Student: An isoleucine near the target's N-terminus sits among several nanobody side chains. The target is a Pseudomonas peptidase inhibitor I78 family protein: MTTDILGPIRHLIGNRYVPGVKAYISELTGFTIVTGPDEITTSEVNPKRLKIRCDSTGYISSFHIG
The starting nanobody, numbered sequentially rather than by an antibody scheme, is: QVQLQESGGGLVQAGGSLRLSCAASERIDDDYIVGWFRQGPGKEREFAAAILWFNGFPYYADSVKGRFTISRDNDKNTVYLQMNSLKPDDTAVYYCAAYSIGNIYDVDDEKYYDYWGQGTQVTVSS

Modelled complex:
Amino acid sequence: MTTDILGPIRHLIGNRYVPGVKAYISELTGFTIVTGPDEITTSEVNPKRLKIRCDSTGYISSFHIG
Amino acid sequence: QVQLQESGGGLVQAGGSLRLSCAASERIDDDYIVGWFRQGPGKEREFAAAILWFNGFPYYADSVKGRFTISRDNDKNTVYLQMNSLKPDDTAVYYCAAYSIGNIYDVDDEKYYDYWGQGTQVTVSS
Repeated sequence: MTTDILGPIRHLIGNRYVPGVKAYISELTGFTIVTGPDEITTSEVNPKRLKIRCDSTGYISSFHIG
Repeated sequence: QVQLQESGGGLVQAGGSLRLSCAASERIDDDYIVGWFRQGPGKEREFAAAILWFNGFPYYADSVKGRFTISRDNDKNTVYLQMNSLKPDDTAVYYCAAYSIGNIYDVDDEKYYDYWGQGTQVTVSS
């Protein structure tokens, strides 16, 4: 079994993104800066930020810390 | 360079408790994972627990969930492993280790850890 920082939220991949999911992700990972796929962020790498990425149809495809 | 030093190991009866400490020689950056691995007699080293430094979020191997608690003290630059309800199978040398996350989110794979302590022996007698 692999233990992973993103493991608690990996089950969300493939689900349709809704903005309310950010609070859920924050609770499950401890990240207080969680950004959705269309949110404007600075270009700086931020190791305390969790980015939600979606495919072209609005389904969650991956997560990235930075 | 970060240097890690474990302490708090010893001999304890089954059912007892110990608290391990891991002190870092310099400030641990927010993007670090600090973890505990253990190696029992005749066994391969295995993951026990880890903590994400900036938010204190813990991760546990299934074998220790509910019995071990990992925590950190930002001001003391120290990670703790509170071990309760100890069993003889918990007998091992416990190693503290650390790595910077980057794009490596697997916290349980020892090959990603760049810094290692010398280890502290925990012996649990029946």
How do they meet?

Tutor: That isoleucine, Ile5, lies in a loop that the binder's CDR3 runs alongside. CDR2 covers target Leu28 to Phe31, and CDR1 reaches target Pro47 and Lys48. All structures and outcomes here are computed, not measured. Each mutant is compared with the parent, the best design so far.

Student: What does Asn103Arg + Asp108Asn do to the binder?

Tutor: It ranks far worse, with no reliable binding pose. In CDR3, Asn103 has no steady target contact, while Asp108 touches target Thr2 and Thr3 and hydrogen-bonds to the Thr3 backbone. Both mutations make the loop more positive, but their effects cannot be separated.

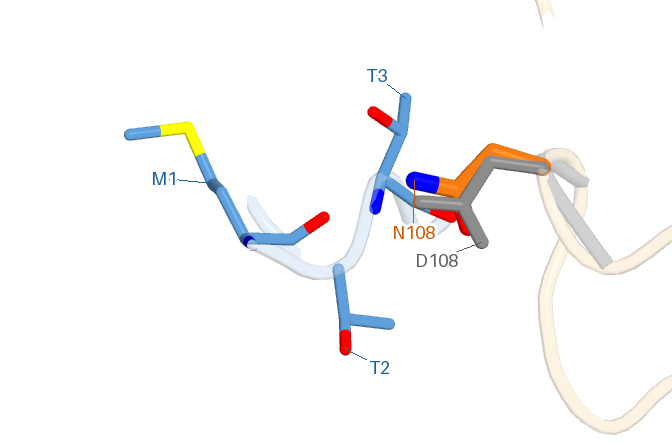
Asp108Asn overlaid on the parent's pose near target Met1, Thr2 and Thr3, with the old side chain gray, the new one orange and the target blue. The close-ups each come from a single predicted structure, whose polar contacts are dashed; the description keeps to bonds found in a majority of the models.

Student: And Ile101Val + Asp108Ser?

Tutor: This pair is predicted to boost binding and becomes the parent. In CDR3, Val101 keeps the contact with target Ile5, and Ser108 touches Thr3 but gives up Thr2 and the backbone hydrogen bond. Binder Asp106 gains a hydrogen bond to Thr3 and no longer lies near the like-charged target Asp4. Binder Tyr59 loses Thr3, and Tyr105 loses its hydrogen bond to target His64. Less repulsion may help, though neither mutation can be credited alone.

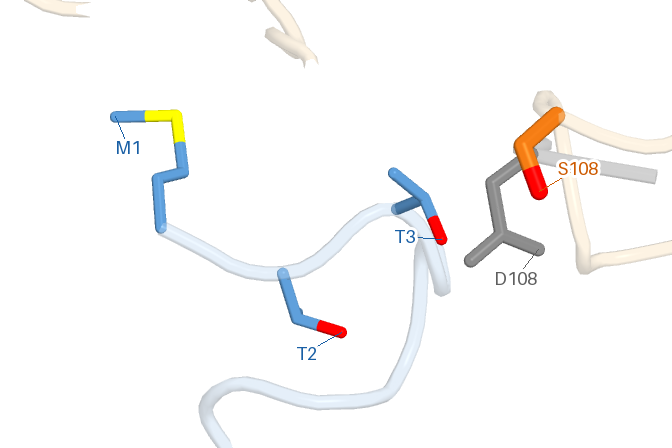
Asp108Ser beside target Met1, Thr2 and Thr3.

Student: How does Asp30Gly fare?

Tutor: It is predicted to diminish binding sharply. In the parent, this CDR1 aspartate rests against target Lys48 and forms a salt bridge with it. Glycine offers neither charge nor side chain, which plausibly explains why no dependable complex emerges.

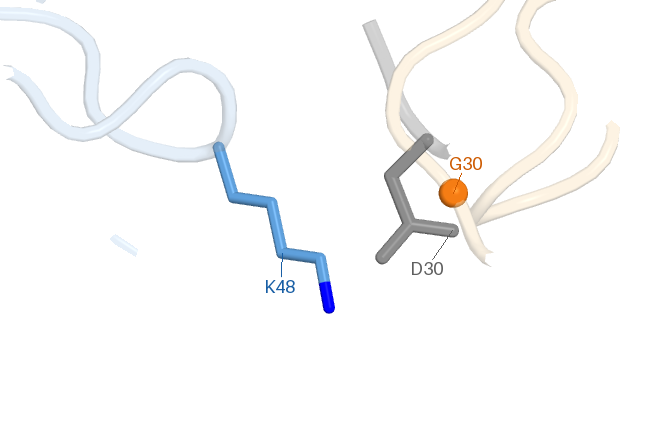
Asp30Gly near target Lys48.

Student: What about Asn55Ser?

Tutor: Far worse in rank, and its placement is uncertain. Asn55 in CDR2 lies against target Gly30 and hydrogen-bonds to the backbone of Thr29 and Gly30. Serine is polar too, but may be too short to reach the same partners.

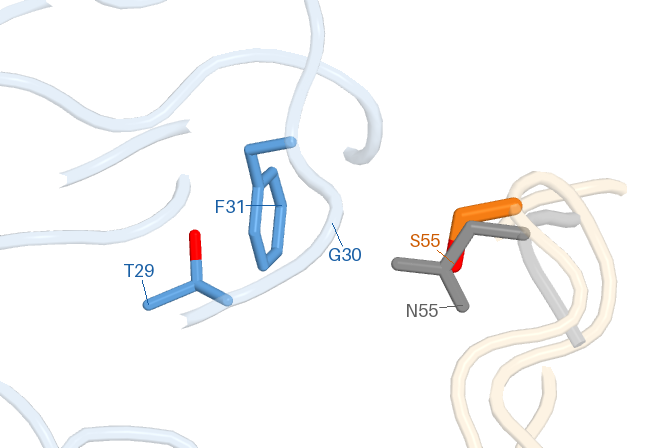
Asn55Ser beside target Thr29, Gly30 and Phe31.

Student: What happens with Phe54Asp?

Tutor: Predicted binding diminishes greatly, leaving no trustworthy pose. The CDR2 ring of Phe54 nestles against target Phe31 and Lys48. Aspartate could in principle pair with the lysine, but it removes a broad nonpolar surface that this spot seems to need.

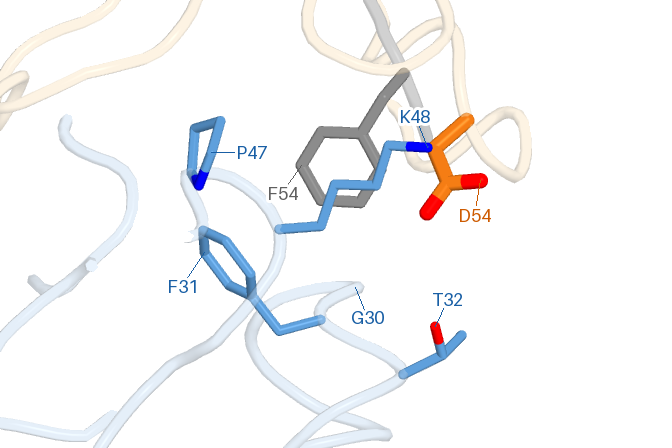
Phe54Asp near target Phe31, Pro47 and Lys48.

Student: And Asn55Tyr?

Tutor: The mutant ranks far worse and cannot be placed with confidence. Tyrosine replaces a compact amide with a large ring, probably a poor fit so close to the backbone of target Thr29 and Gly30.

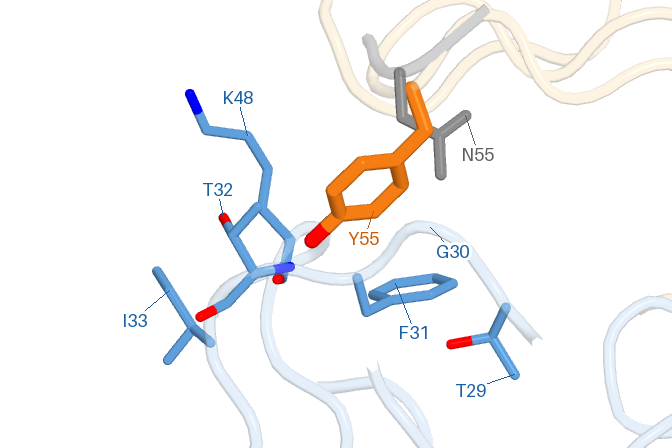
Asn55Tyr overlaid on the parent's pose near target Thr29, Gly30 and Phe31.

Student: How about Val101Ala + Val107Ile?

Tutor: Together they are predicted to diminish binding greatly, with no settled pose. Both CDR3 valines contact target Ile5. Val107 also touches Thr3 and pairs with it backbone to backbone. Shrinking one could leave a gap and enlarging the other could crowd that pairing, but either might be responsible.

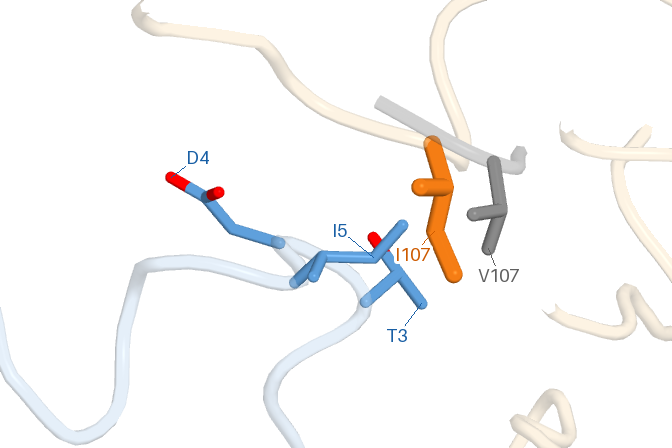
Val107Ile beside target Thr3, Asp4 and Ile5.

Student: What does Asp30Tyr do?

Tutor: It ranks far worse, and the complex is left undefined. A ring could lie along target Lys48 but cannot form the salt bridge. Glycine and tyrosine differ greatly in size, so their shared lack of negative charge is the likelier cause.

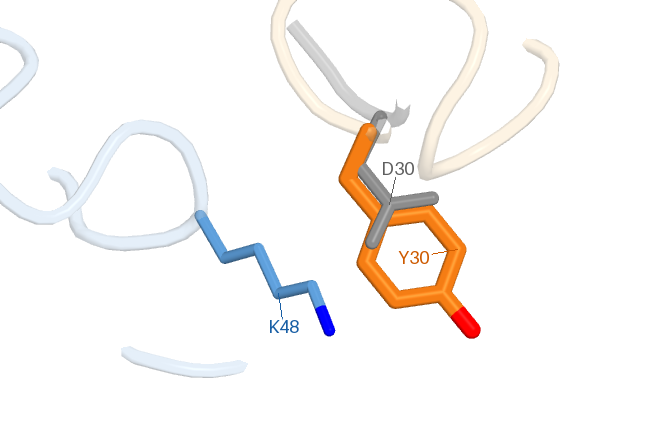
Asp30Tyr near target Lys48.

Student: And Asp30Tyr + Val107His?

Tutor: This ranks far worse too, without a credible pose. Besides removing the salt-bridge partner of target Lys48, it puts a polar ring where valine meets Thr3 and Ile5. Asp30Tyr alone already does badly, so little can be learned about the histidine.

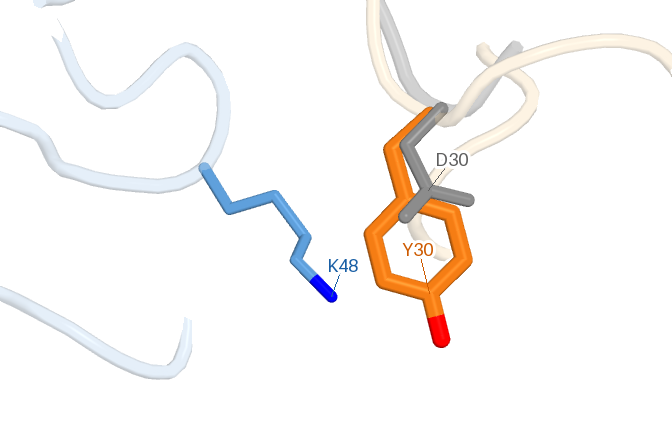
Asp30Tyr overlaid on the parent's pose near target Lys48.

Student: What comes of Asn55Asp?

Tutor: Binding is predicted to diminish steeply, and the pose is unreliable. Aspartate has nearly the shape of asparagine, but is charged and has no side-chain hydrogen to donate. If the amide donates to backbone carbonyls at target Thr29 and Gly30, a carboxylate would be repelled instead.

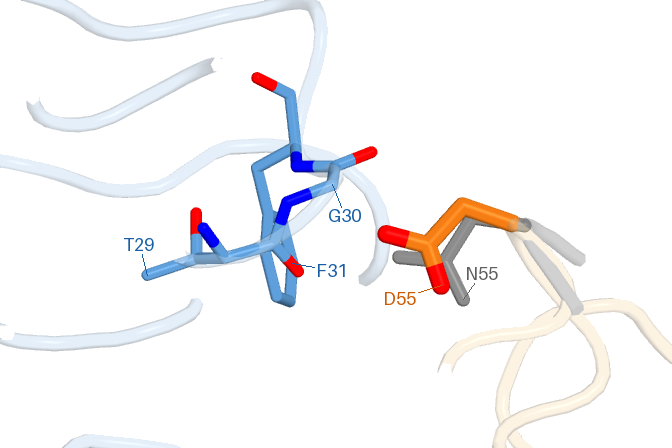
Asn55Asp overlaid on the parent's pose near target Thr29, Gly30 and Phe31.

Student: How does Phe54Tyr compare?

Tutor: It ranks far worse, with no firm placement. The ring that meets target Phe31 and Lys48 is retained, so aromatic character is not enough. The added hydroxyl may lack room or a hydrogen-bond partner.

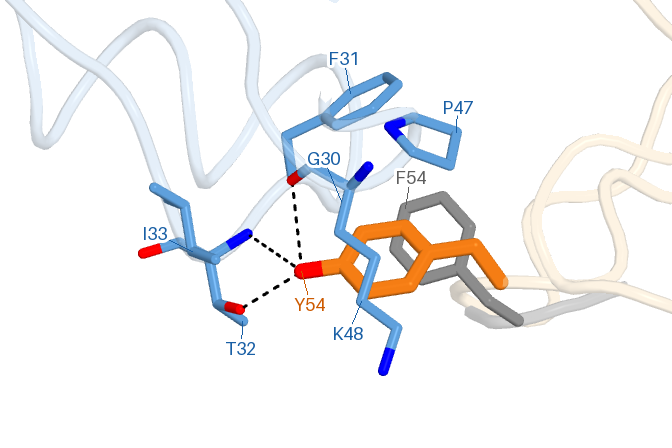
Phe54Tyr near target Phe31, Pro47 and Lys48.

Student: And Asn55Pro?

Tutor: Proline is predicted to diminish binding heavily and yields no convincing complex. It lacks the amide that bonds to the backbone of target Thr29 and Gly30, and may distort CDR2. All the substitutions tried here remove that amide, suggesting that both its reach and its chemistry matter.

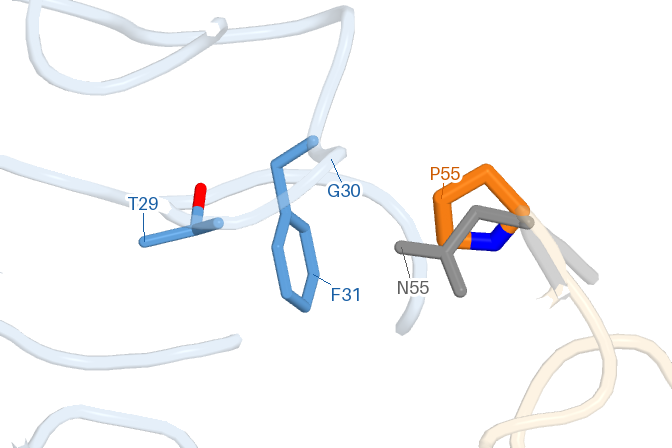
Asn55Pro overlaid on the parent's pose near target Thr29, Gly30 and Phe31.

Student: What about Phe57Trp?

Tutor: It ranks better and is carried forward as the parent. In CDR2, tryptophan lies over target Leu28, Thr29 and Gly30, just as phenylalanine does. With no new partner to explain the gain, the larger ring may simply cover this helix end more fully.

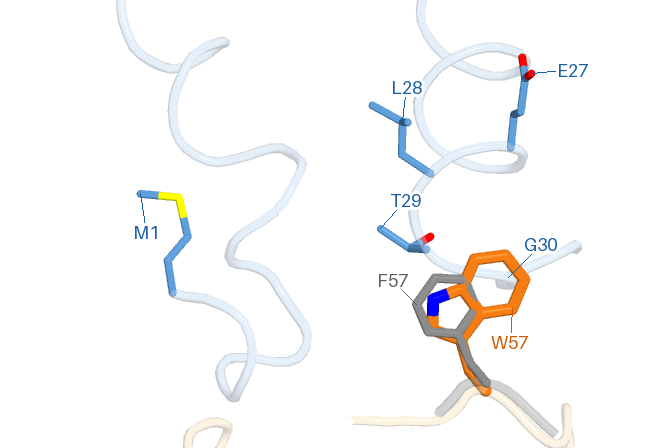
Phe57Trp beside target Leu28, Thr29 and Gly30.

Student: What does Tyr59Phe do?

Tutor: Predicted binding diminishes greatly, and no clear pose remains. Tyr59 in CDR2 contacts target Ile5, which phenylalanine should also manage. The missing hydroxyl has no evident hydrogen bond to the target, so the contacts leave this result unexplained.

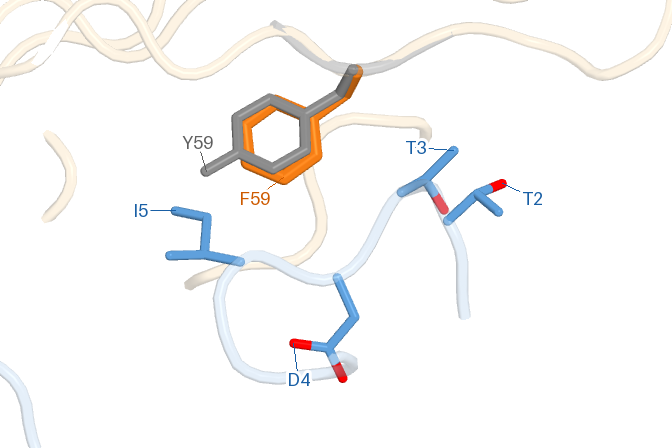
Tyr59Phe overlaid on the parent's pose near target Thr3, Asp4 and Ile5.

Student: And Asp31Gly?

Tutor: That is predicted to boost binding, giving a new parent. Asp31 in CDR1 leans on target Pro47, whereas glycine only grazes it. Unlike binder Asp30, this aspartate has no salt bridge. Removing an unpaired charge beside a nonpolar ring, or letting the loop relax, could account for the gain.

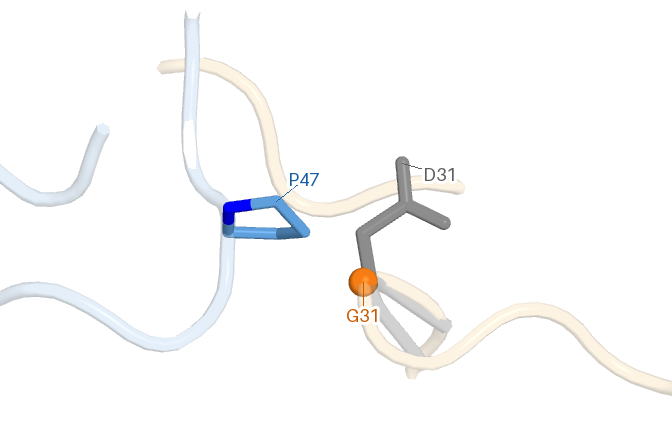
Asp31Gly near target Pro47.

Student: How does Gly102Phe fare?

Tutor: It ranks worse. This CDR3 glycine only brushes target Ile65, while phenylalanine reaches Val45 and Pro47. Meanwhile, binder Val101 leaves Ile5 for Ile65. The new contacts apparently do not make up for disturbing the fit around Ile5.

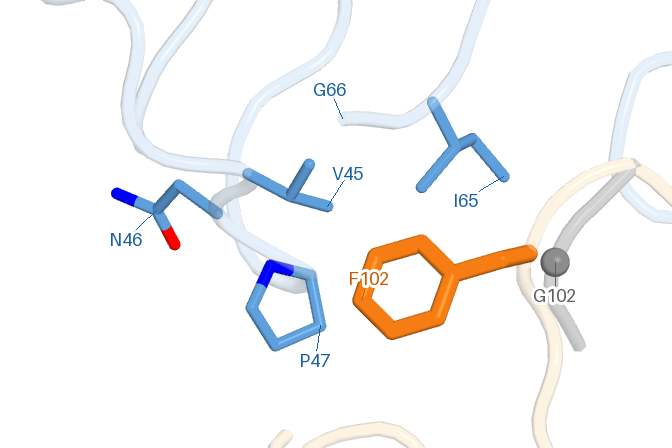
Gly102Phe near target Val45, Pro47 and Ile65.

Student: What about Tyr105Phe?

Tutor: A large drop in binding is predicted, with the pose in doubt. Tyr105 in CDR3 pairs its backbone with target Ile5, rests against Leu6 and Ile65, and hydrogen-bonds to the Ile65 backbone. Phenylalanine keeps the ring but lacks the hydroxyl, so losing that last bond is the likely cause.

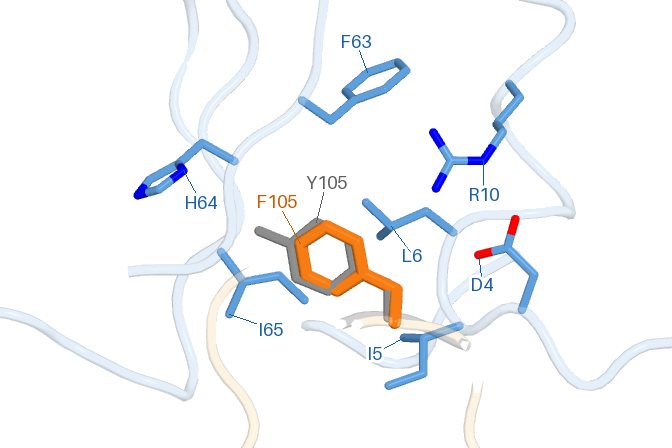
Tyr105Phe among target Ile5, Leu6, His64 and Ile65.

Student: And Ile33Val + Trp53Leu?

Tutor: The pair ranks far worse. Ile33 in CDR1 sits against target Ile5, which the shorter valine scarcely reaches, although binder Leu52 now makes contact there. Position 53 in CDR2 has no steady target contact with either residue. Looser packing at Ile5 or lost support for CDR2 could each contribute.

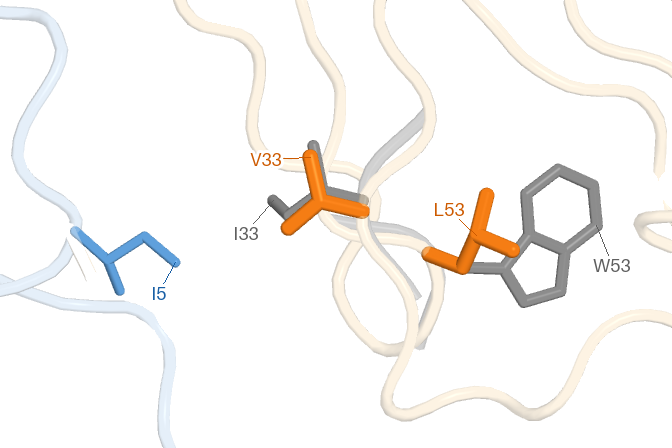
Ile33Val + Trp53Leu, with target Ile5 drawn.

Student: What does Phe54Trp do?

Tutor: It is predicted to diminish binding severely, and no reliable pose appears. Tryptophan may be too bulky beside target Phe31 and Lys48. With aspartate and tyrosine also ranking far worse, this spot seems to need a nonpolar ring of phenylalanine's size.

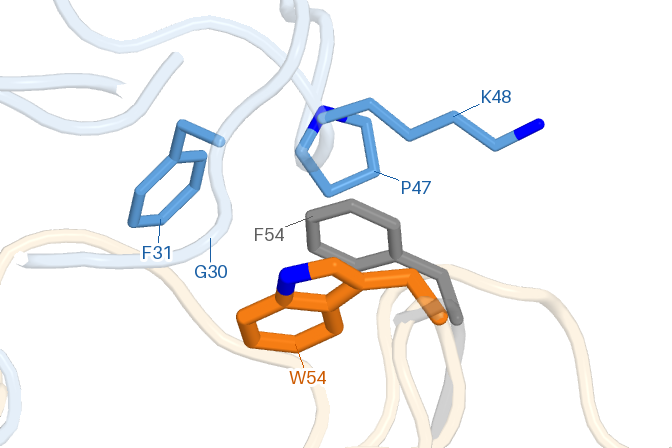
Phe54Trp near target Phe31, Pro47 and Lys48.

Student: Which design is best overall?

Tutor: The one carrying Asp31Gly + Phe57Trp + Ile101Val + Asp108Ser. It ranks far better than the start, and its predicted interface is moderately confident. Its sequence is: QVQLQESGGGLVQAGGSLRLSCAASERIDDGYIVGWFRQGPGKEREFAAAILWFNGWPYYADSVKGRFTISRDNDKNTVYLQMNSLKPDDTAVYYCAAYSVGNIYDVSDEKYYDYWGQGTQVTVSS

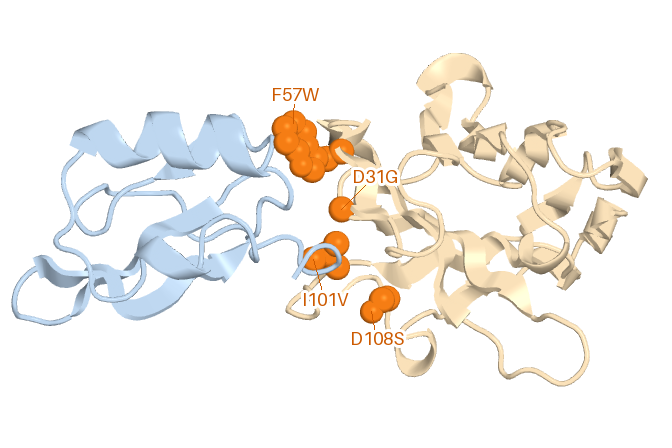
The final complex, with the target pale blue, the binder pale orange and side chains that differ from the start as orange spheres.

Student: So what does this target want from a binder?

Tutor: The predictions favor a close nonpolar fit around target Ile5, from binder Ile33, Tyr59, Val101 and Val107. Binder Tyr105 and Val107 pair with the backbone of the target's N-terminal loop, Asp106 and Ser108 hydrogen-bond to its Thr3, and framework Phe47 rests against that threonine.

They also favor an acid at binder position 30 for target Lys48, phenylalanine at 54 alongside Leu52 for target Phe31, and asparagine at 55 for the target's Gly30 backbone. A broad ring suits 57, over target Thr29 and Gly30, and glycine suits 31 and 102. They argue against removing the hydroxyl at 59 or 105, changing the ring at 54, replacing the amide at 55, or adding bulk at 102 that shifts CDR3 away from target Ile5.